Scientist: The site on this NlpC/P60 domain-containing protein from Sphaerochaeta mixes aromatic and aliphatic side chains with charged ones. How does a binder cover the greasy parts without stranding polar groups away from water?

The target sequence is: MKIPALFLLIASLLFSSCYFDHRIPVSKEVREEAYEISFKYIGMPYEWGGESHYSDATGGVDCSGLVIGIYGEAVKKFSAHLPFEDTTASELAHTYTLPLEKPERGDLIFMGENGVVSHVALCHAVTDDELVFIDAYLVTGEVGIRSYSLDDPKIISFGRMLVLCEK

The starting design, an 89-residue minibinder, is: SRQAELQRGLSAEELRLLETLADIFMAYPLPEHAQDMIESMAEKFGVEEGEAEEAYYEMMDEIREAYEAGEPFDERLVEILIKYVKRLR

Computed backbone of the complex, before any changes:
Amino acid sequence: MKIPALFLLIASLLFSSCYFDHRIPVSKEVREEAYEISFKYIGMPYEWGGESHYSDATGGVDCSGLVIGIYGEAVKKFSAHLPFEDTTASELAHTYTLPLEKPERGDLIFMGENGVVSHVALCHAVTDDELVFIDAYLVTGEVGIRSYSLDDPKIISFGRMLVLCEK
Amino acid sequence: SRQAELQRGLSAEELRLLETLADIFMAYPLPEHAQDMIESMAEKFGVEEGEAEEAYYEMMDEIREAYEAGEPFDERLVEILIKYVKRLR
């Protein structure tokens, strides 16, 4: 008895679909580690276009560069790595995070104007009235802790960092 | 910091508008975004689109020149934004 060629083709297509991206949302333990790491960045200068090579006092970061640095360090302790080397706030929001209705500590807050994501912060706390976060912000010129009211129209969405586990 | 020095003497309303203009610029930094940025500037500052359009092209020319001049671009950028907050308020 011969297996039909169509059946073999269908089975082949199903096996091809098993090549999933194994991105998983970071655990609470990783998010708490990111939170702890974030304090090391307070006072670091803002730099337009500044990226992940900011570990010395002479370098600067922009909003996404801060996130890359924090999570890049955090994931190393958990046998995981980021699915990117460099990214933007928009790419983080649309590609590299799991969307959330409400953030927890260590989750990302996406911000901007008119629904356009152009800024990202790392959540420190959610109170009854405010989101408390750390960001690298042009106007302050540095990494620092800021807050917005929960209903501030600059807040667009929330996301949980996705990572690739080593195995 | 230098940004703190640049902001001395700004009213609370001017500081709010500075954050607004900076946030608009970050959302619409490219020439292809010009119309969206002009409309947002007009809306947020309560000015006619024609006035916002004139300010937009002048501001972007100054920003481009500051970028091409090199360091300290971030401080120059904030300085330029403050100038246009005062023009439009």

Colleague: At the start, the binder's first and fourth helices cover target Trp48 and Tyr137 to Val139, while its polar side chains meet target Glu113, Asn114 and Lys154. All structures and binding effects here are computed predictions, not experimental findings. Each design is compared with the best so far, the template.

Scientist: Is E19Q+M26S better, worse or the same as the starting template?

Colleague: Far worse, by prediction. In the binder's first helix, Gln19 still lies against target Tyr137 and Val139 but loses Glu19's salt bridge to Lys154. Binder Met26 rests on target Trp48 and Tyr137, whereas Ser26 only grazes Trp48 and Ser118. Lost charge, lost nonpolar bulk or both could be responsible.

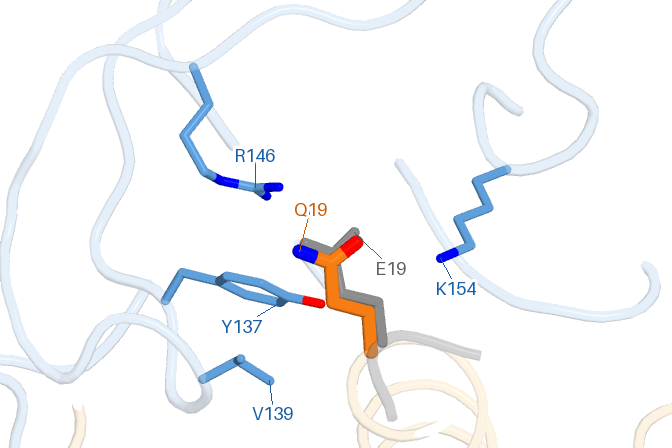
E19Q, with the old side chain gray, the new one orange, and target Tyr137, Val139 and Lys154 blue. Throughout, dashed lines are the polar contacts of just the one model drawn; the text counts only contacts that most of the models share.

Scientist: Does M26Y+K44H bind more tightly or more loosely?

Colleague: Much more loosely, in the model. Binder Tyr26 reaches target Val61 and hydrogen-bonds to the Leu138 backbone, but leaves Trp48. In the second helix, binder His44 replaces a salt bridge to target Glu113 with a hydrogen bond and packing. The new contacts apparently fail to repay those losses.

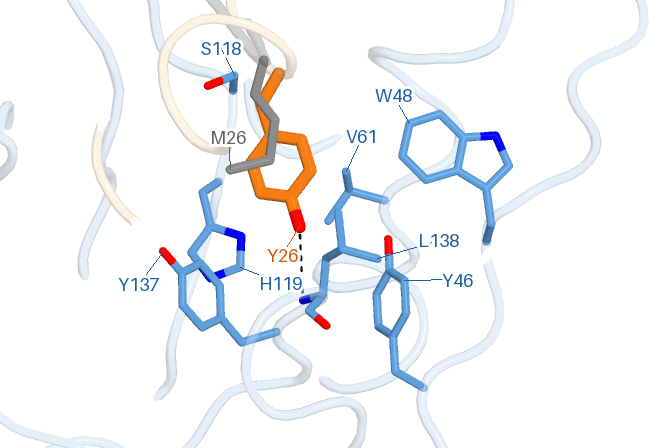
M26Y among target Trp48, Val61, Tyr137 and Leu138.

Scientist: Does F73I+L77E improve or worsen binding?

Colleague: It greatly worsens predicted binding. In the binder's fourth helix, Phe73 and Leu77 both cover target Trp48. Ile73 has no lasting contact, and Glu77 merely brushes target Leu138, which the leucine also covers. A smaller side chain and a carboxylate probably suit this greasy patch poorly.

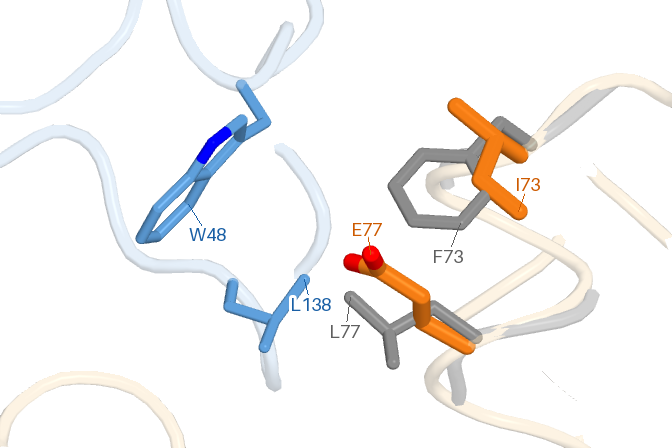
F73I+L77E beside target Trp48 and Leu138.

Scientist: How does S40M+V78Y compare with the template?

Colleague: It is predicted to be far worse. Met40, in the binder's second helix, touches target Asn114 without serine's hydrogen bond, and binder Tyr28 loses its bond there too. In the fourth helix, binder Tyr78 meets target Val139 instead of Leu138. Either larger side chain may disturb the fit.

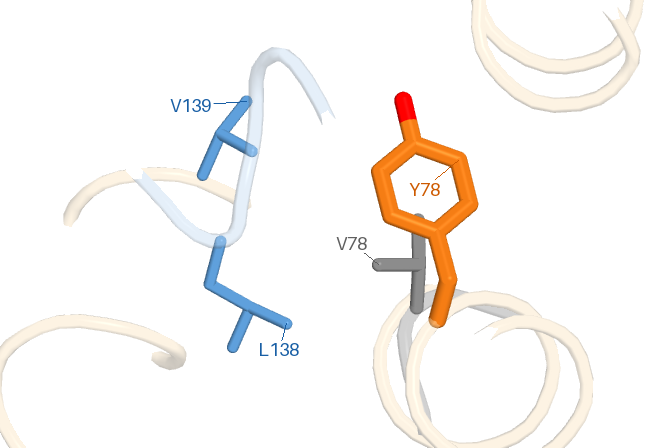
V78Y beside target Leu138 and Val139.

Scientist: Is binding tighter or looser with A22N+S40N?

Colleague: Looser, as modelled. Binder Asn40 preserves the hydrogen bond to target Asn114. In the first helix, Asn22 presses on target Val139, which alanine hardly reaches. That may displace its neighbors, since binder Glu19 loses target Val139 and Lys154, and binder Asp23 loses its hydrogen bond to target Tyr137.

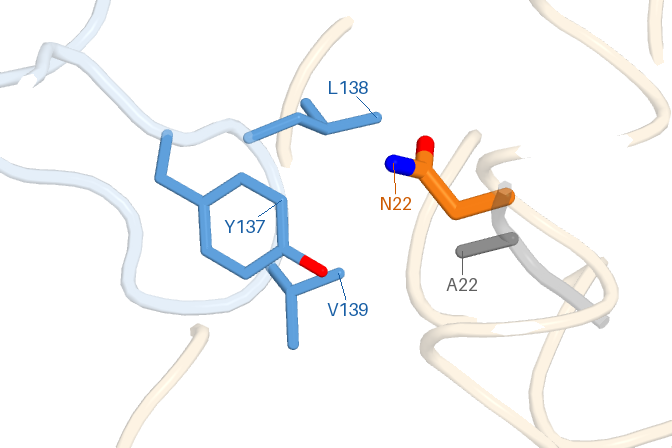
A22N near target Tyr137, Leu138 and Val139.

Scientist: What does D23Q+D74N do to binding?

Colleague: It is expected to worsen it greatly. Binder Gln23 hydrogen-bonds to target Glu113, removing a close pairing of negative charges, but gives up aspartate's bond to Tyr137 and salt bridge to Lys154. Binder Glu19 and Met26 also leave target Tyr137. These losses may outweigh a new bond from Asn74, in the binder's fourth helix, to the target's Tyr46 backbone.

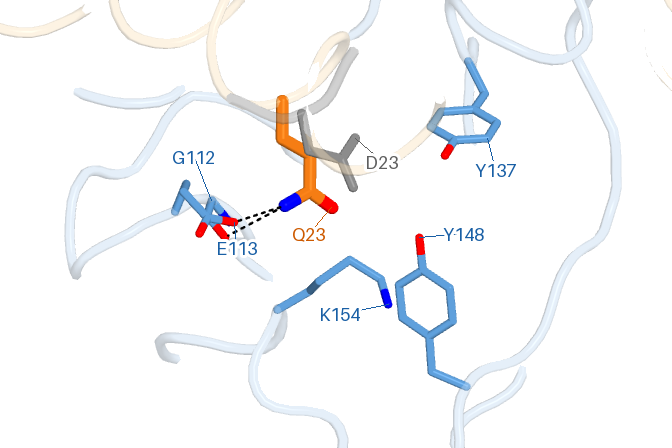
D23Q among target Gly112, Glu113, Tyr137 and Lys154.

Scientist: Is L15R+D74P better, worse or the same?

Colleague: Better, by prediction, so it becomes the template. Binder Pro74 settles against target Tyr46, Trp48 and Leu138, which Asp74 only skims, and a nonpolar ring plausibly suits them better. Position 15, in the binder's first helix, has no stable contact either way, though its contribution cannot be separated.

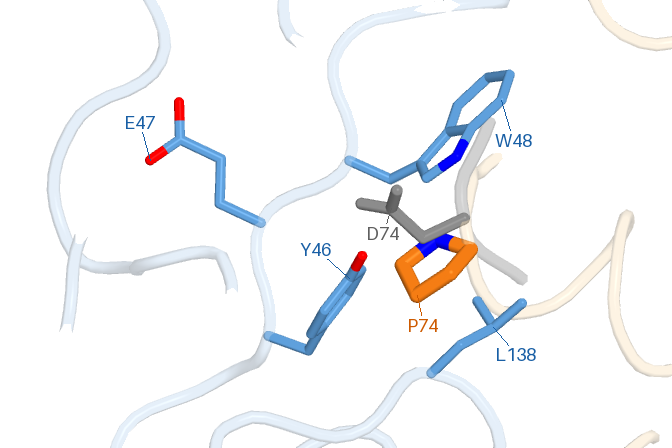
D74P beside target Tyr46, Glu47, Trp48 and Leu138.

Scientist: Does Y28F+F73Y bind more tightly or more loosely than this template?

Colleague: More loosely, in the model. Without its hydroxyl, position 28 in the binder's first helix loses the hydrogen bond to target Asn114 and scarcely meets the surface. Binder Tyr73 stays on target Trp48, so the missing bond is the more visible suspect.

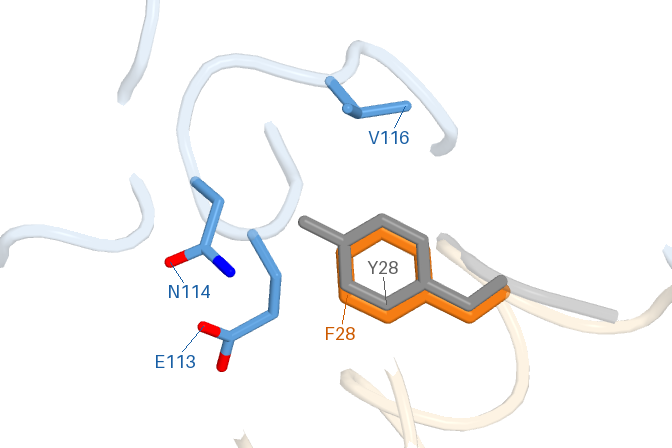
Y28F near target Glu113, Asn114 and Val116.

Scientist: Does L18F+F25L help or hurt?

Colleague: It hurts predicted binding badly. In the binder's first helix, Phe18 keeps leucine's contact with target Val139, but Leu25 loses phenylalanine's hold on target Trp48. Binder Val78 also leaves target Leu138. Reduced nonpolar coverage is a likely cause.

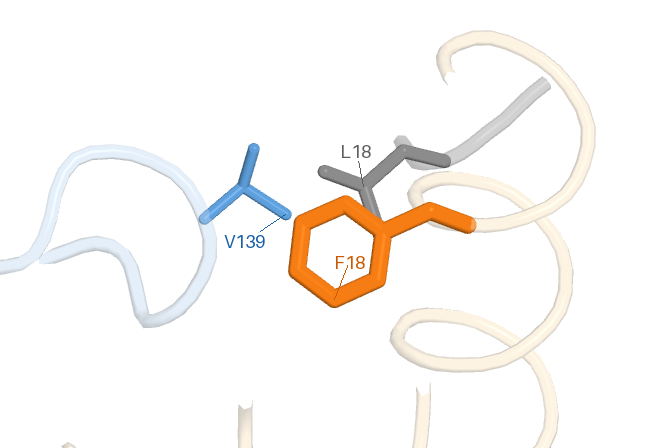
L18F beside target Val139.

Scientist: Where does E5H+P29Y stand against the template?

Colleague: It is computed to be better, and both substitutions carry forward. Neither binder position, 5 in the opening loop or 29 in the first helix, holds a consistent contact before or after. The binder shifts, bringing its Arg2 against target Pro45 and Glu142, but the contacts do not explain which substitution causes that.

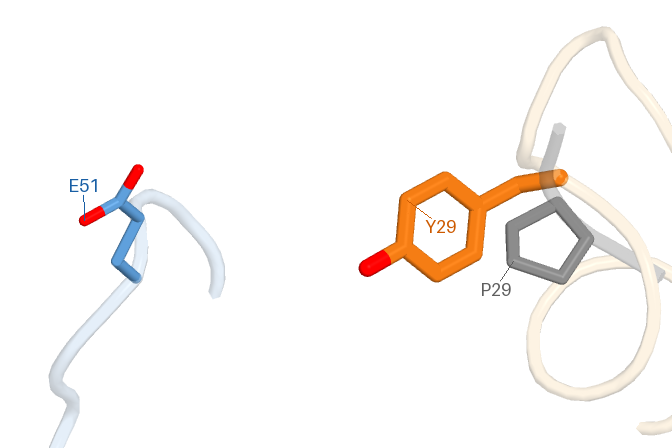
P29Y with target Glu51.

Scientist: Is Q3F+P72N a tighter or looser binder?

Colleague: Tighter, by prediction, and it becomes the template. In the opening loop, binder Gln3 hydrogen-bonds to the backbone of target Leu138 and Val139. Phe3 instead bonds backbone to backbone with target Thr140, still lying against Thr140 and Gly141. Binder Arg2 gains bonds to that same stretch, suggesting a better seated loop. Binder loop position 72 stays off the target.

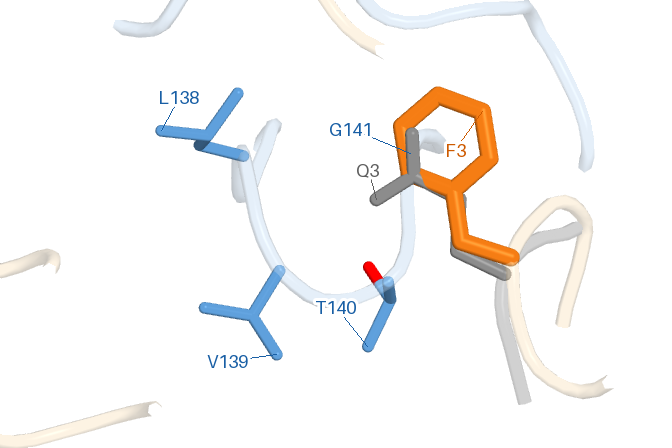
Q3F along target Leu138, Val139, Thr140 and Gly141.

Scientist: Does F3P+P74D improve or worsen binding?

Colleague: It worsens modelled binding. Binder Pro3 has no backbone amide hydrogen, and both it and Arg2 lose their backbone bonds to target Thr140, which may loosen the loop. Binder Asp74 bonds to the target's Trp48 backbone but gives up proline's contact with Tyr46.

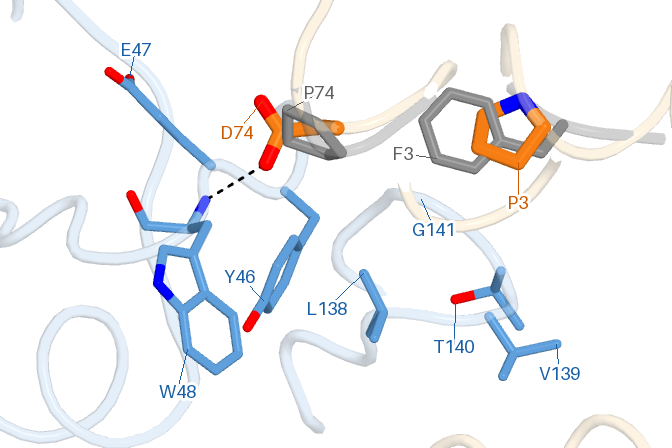
F3P+P74D with target Tyr46, Trp48, Thr140 and Gly141.

Scientist: Is A27L+F73W better, worse or the same?

Colleague: Far worse, as predicted. Leu27, in the binder's first helix, extends alanine's contact with target Glu113 to Val116 and Ser118. Binder Trp73, unlike phenylalanine, hardly meets target Trp48. Extra bulk may fit poorly at either position.

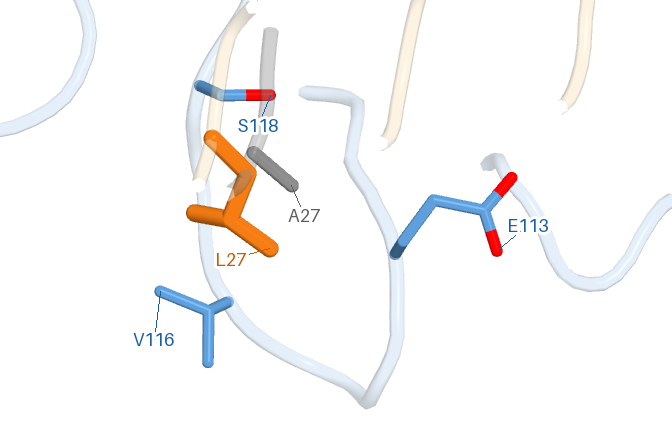
A27L beside target Glu113, Val116 and Ser118.

Scientist: Does E39R+P74E bind more tightly or more loosely?

Colleague: Neither; it is expected to bind about as well, and the template stays. Binder Glu74 keeps proline's contacts with target Tyr46 and Glu47, and adds packing and a backbone hydrogen bond at Trp48. Proline therefore seems replaceable. Position 39, in the binder's second helix, has no persistent contact in either form.

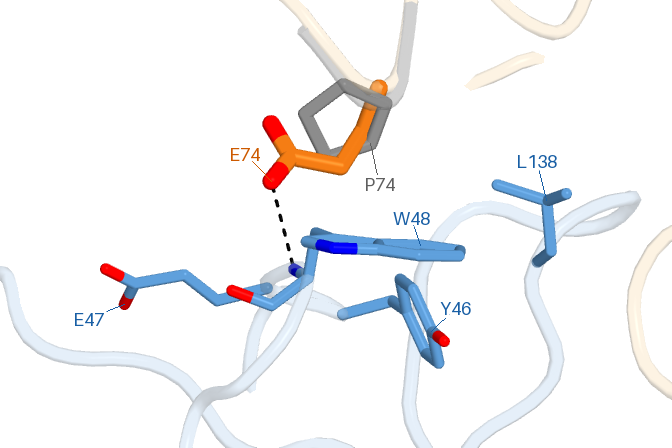
P74E beside target Tyr46, Glu47 and Trp48.

Scientist: What is the effect of F3I+F73H on binding?

Colleague: It worsens it sharply, in the model. Binder Ile3 still touches target Thr140 and Gly141, but the backbone bonds from binder positions 2 and 3 to Thr140 disappear. The smaller, more polar binder His73 loses target Trp48. Either loss could matter.

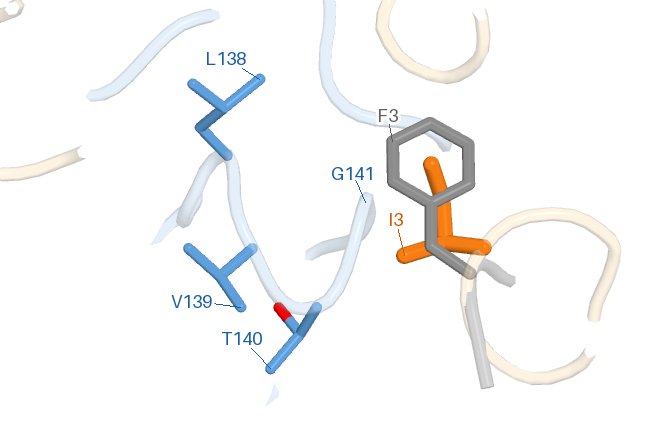
F3I near target Val139, Thr140 and Gly141.

Scientist: And is E19D+Y28H better, worse or the same?

Colleague: About the same, by prediction, so neither is kept. Binder Asp19 trades packing against target Tyr137 and Val139 for a hydrogen bond to Tyr137. Binder His28 bonds to target Glu113 instead of Asn114, while binder Ser40 bonds to both. The exchanges seem to balance.

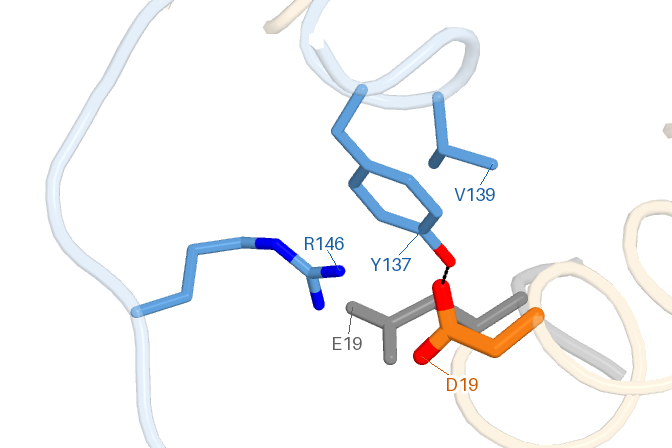
E19D near target Tyr137, Val139 and Arg146.

Scientist: Which design is best overall?

Colleague: The one carrying Q3F+E5H+L15R+P29Y+P72N+D74P. It is predicted to bind far better than the start, with a confidently modelled interface in which binder Tyr29 also rests on target Trp48.

Its sequence is: SRFAHLQRGLSAEERRLLETLADIFMAYYLPEHAQDMIESMAEKFGVEEGEAEEAYYEMMDEIREAYEAGENFPERLVEILIKYVKRLR

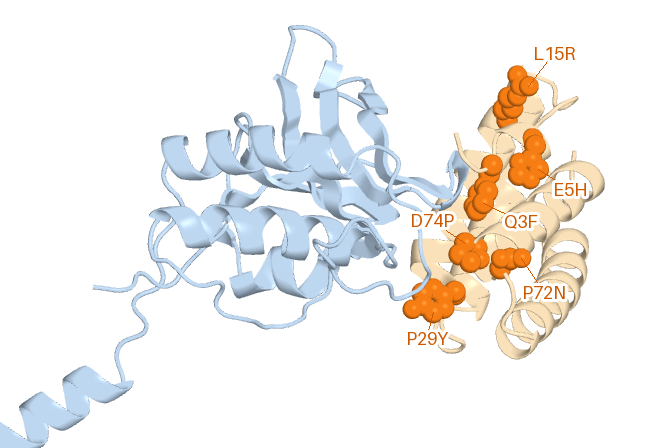
The final complex, with the target pale blue, the binder pale orange and side chains that differ from the start as orange spheres.

Scientist: What does this target want from a binder?

Colleague: Substitutions come in pairs here, so lessons about single positions are inferences. The predictions favor nonpolar cover over target Trp48 and Leu138, supplied by binder Phe25, Met26, Phe73, Leu77 and Val78. Every design replacing Phe73 fares worse, least so with tyrosine, which keeps the contact. At binder position 74 they favor a side chain that lies against target Tyr46, as proline or glutamate does.

Around that patch, they favor binder Asp23 pairing with target Tyr137 and Lys154, a hydrogen-bonding ring such as tyrosine or histidine at binder position 28, and an opening loop whose backbone bonds to target Thr140, as it does with Phe3. They disfavor small or charged replacements in the nonpolar cover, and larger side chains that gain new contacts while existing ones are lost.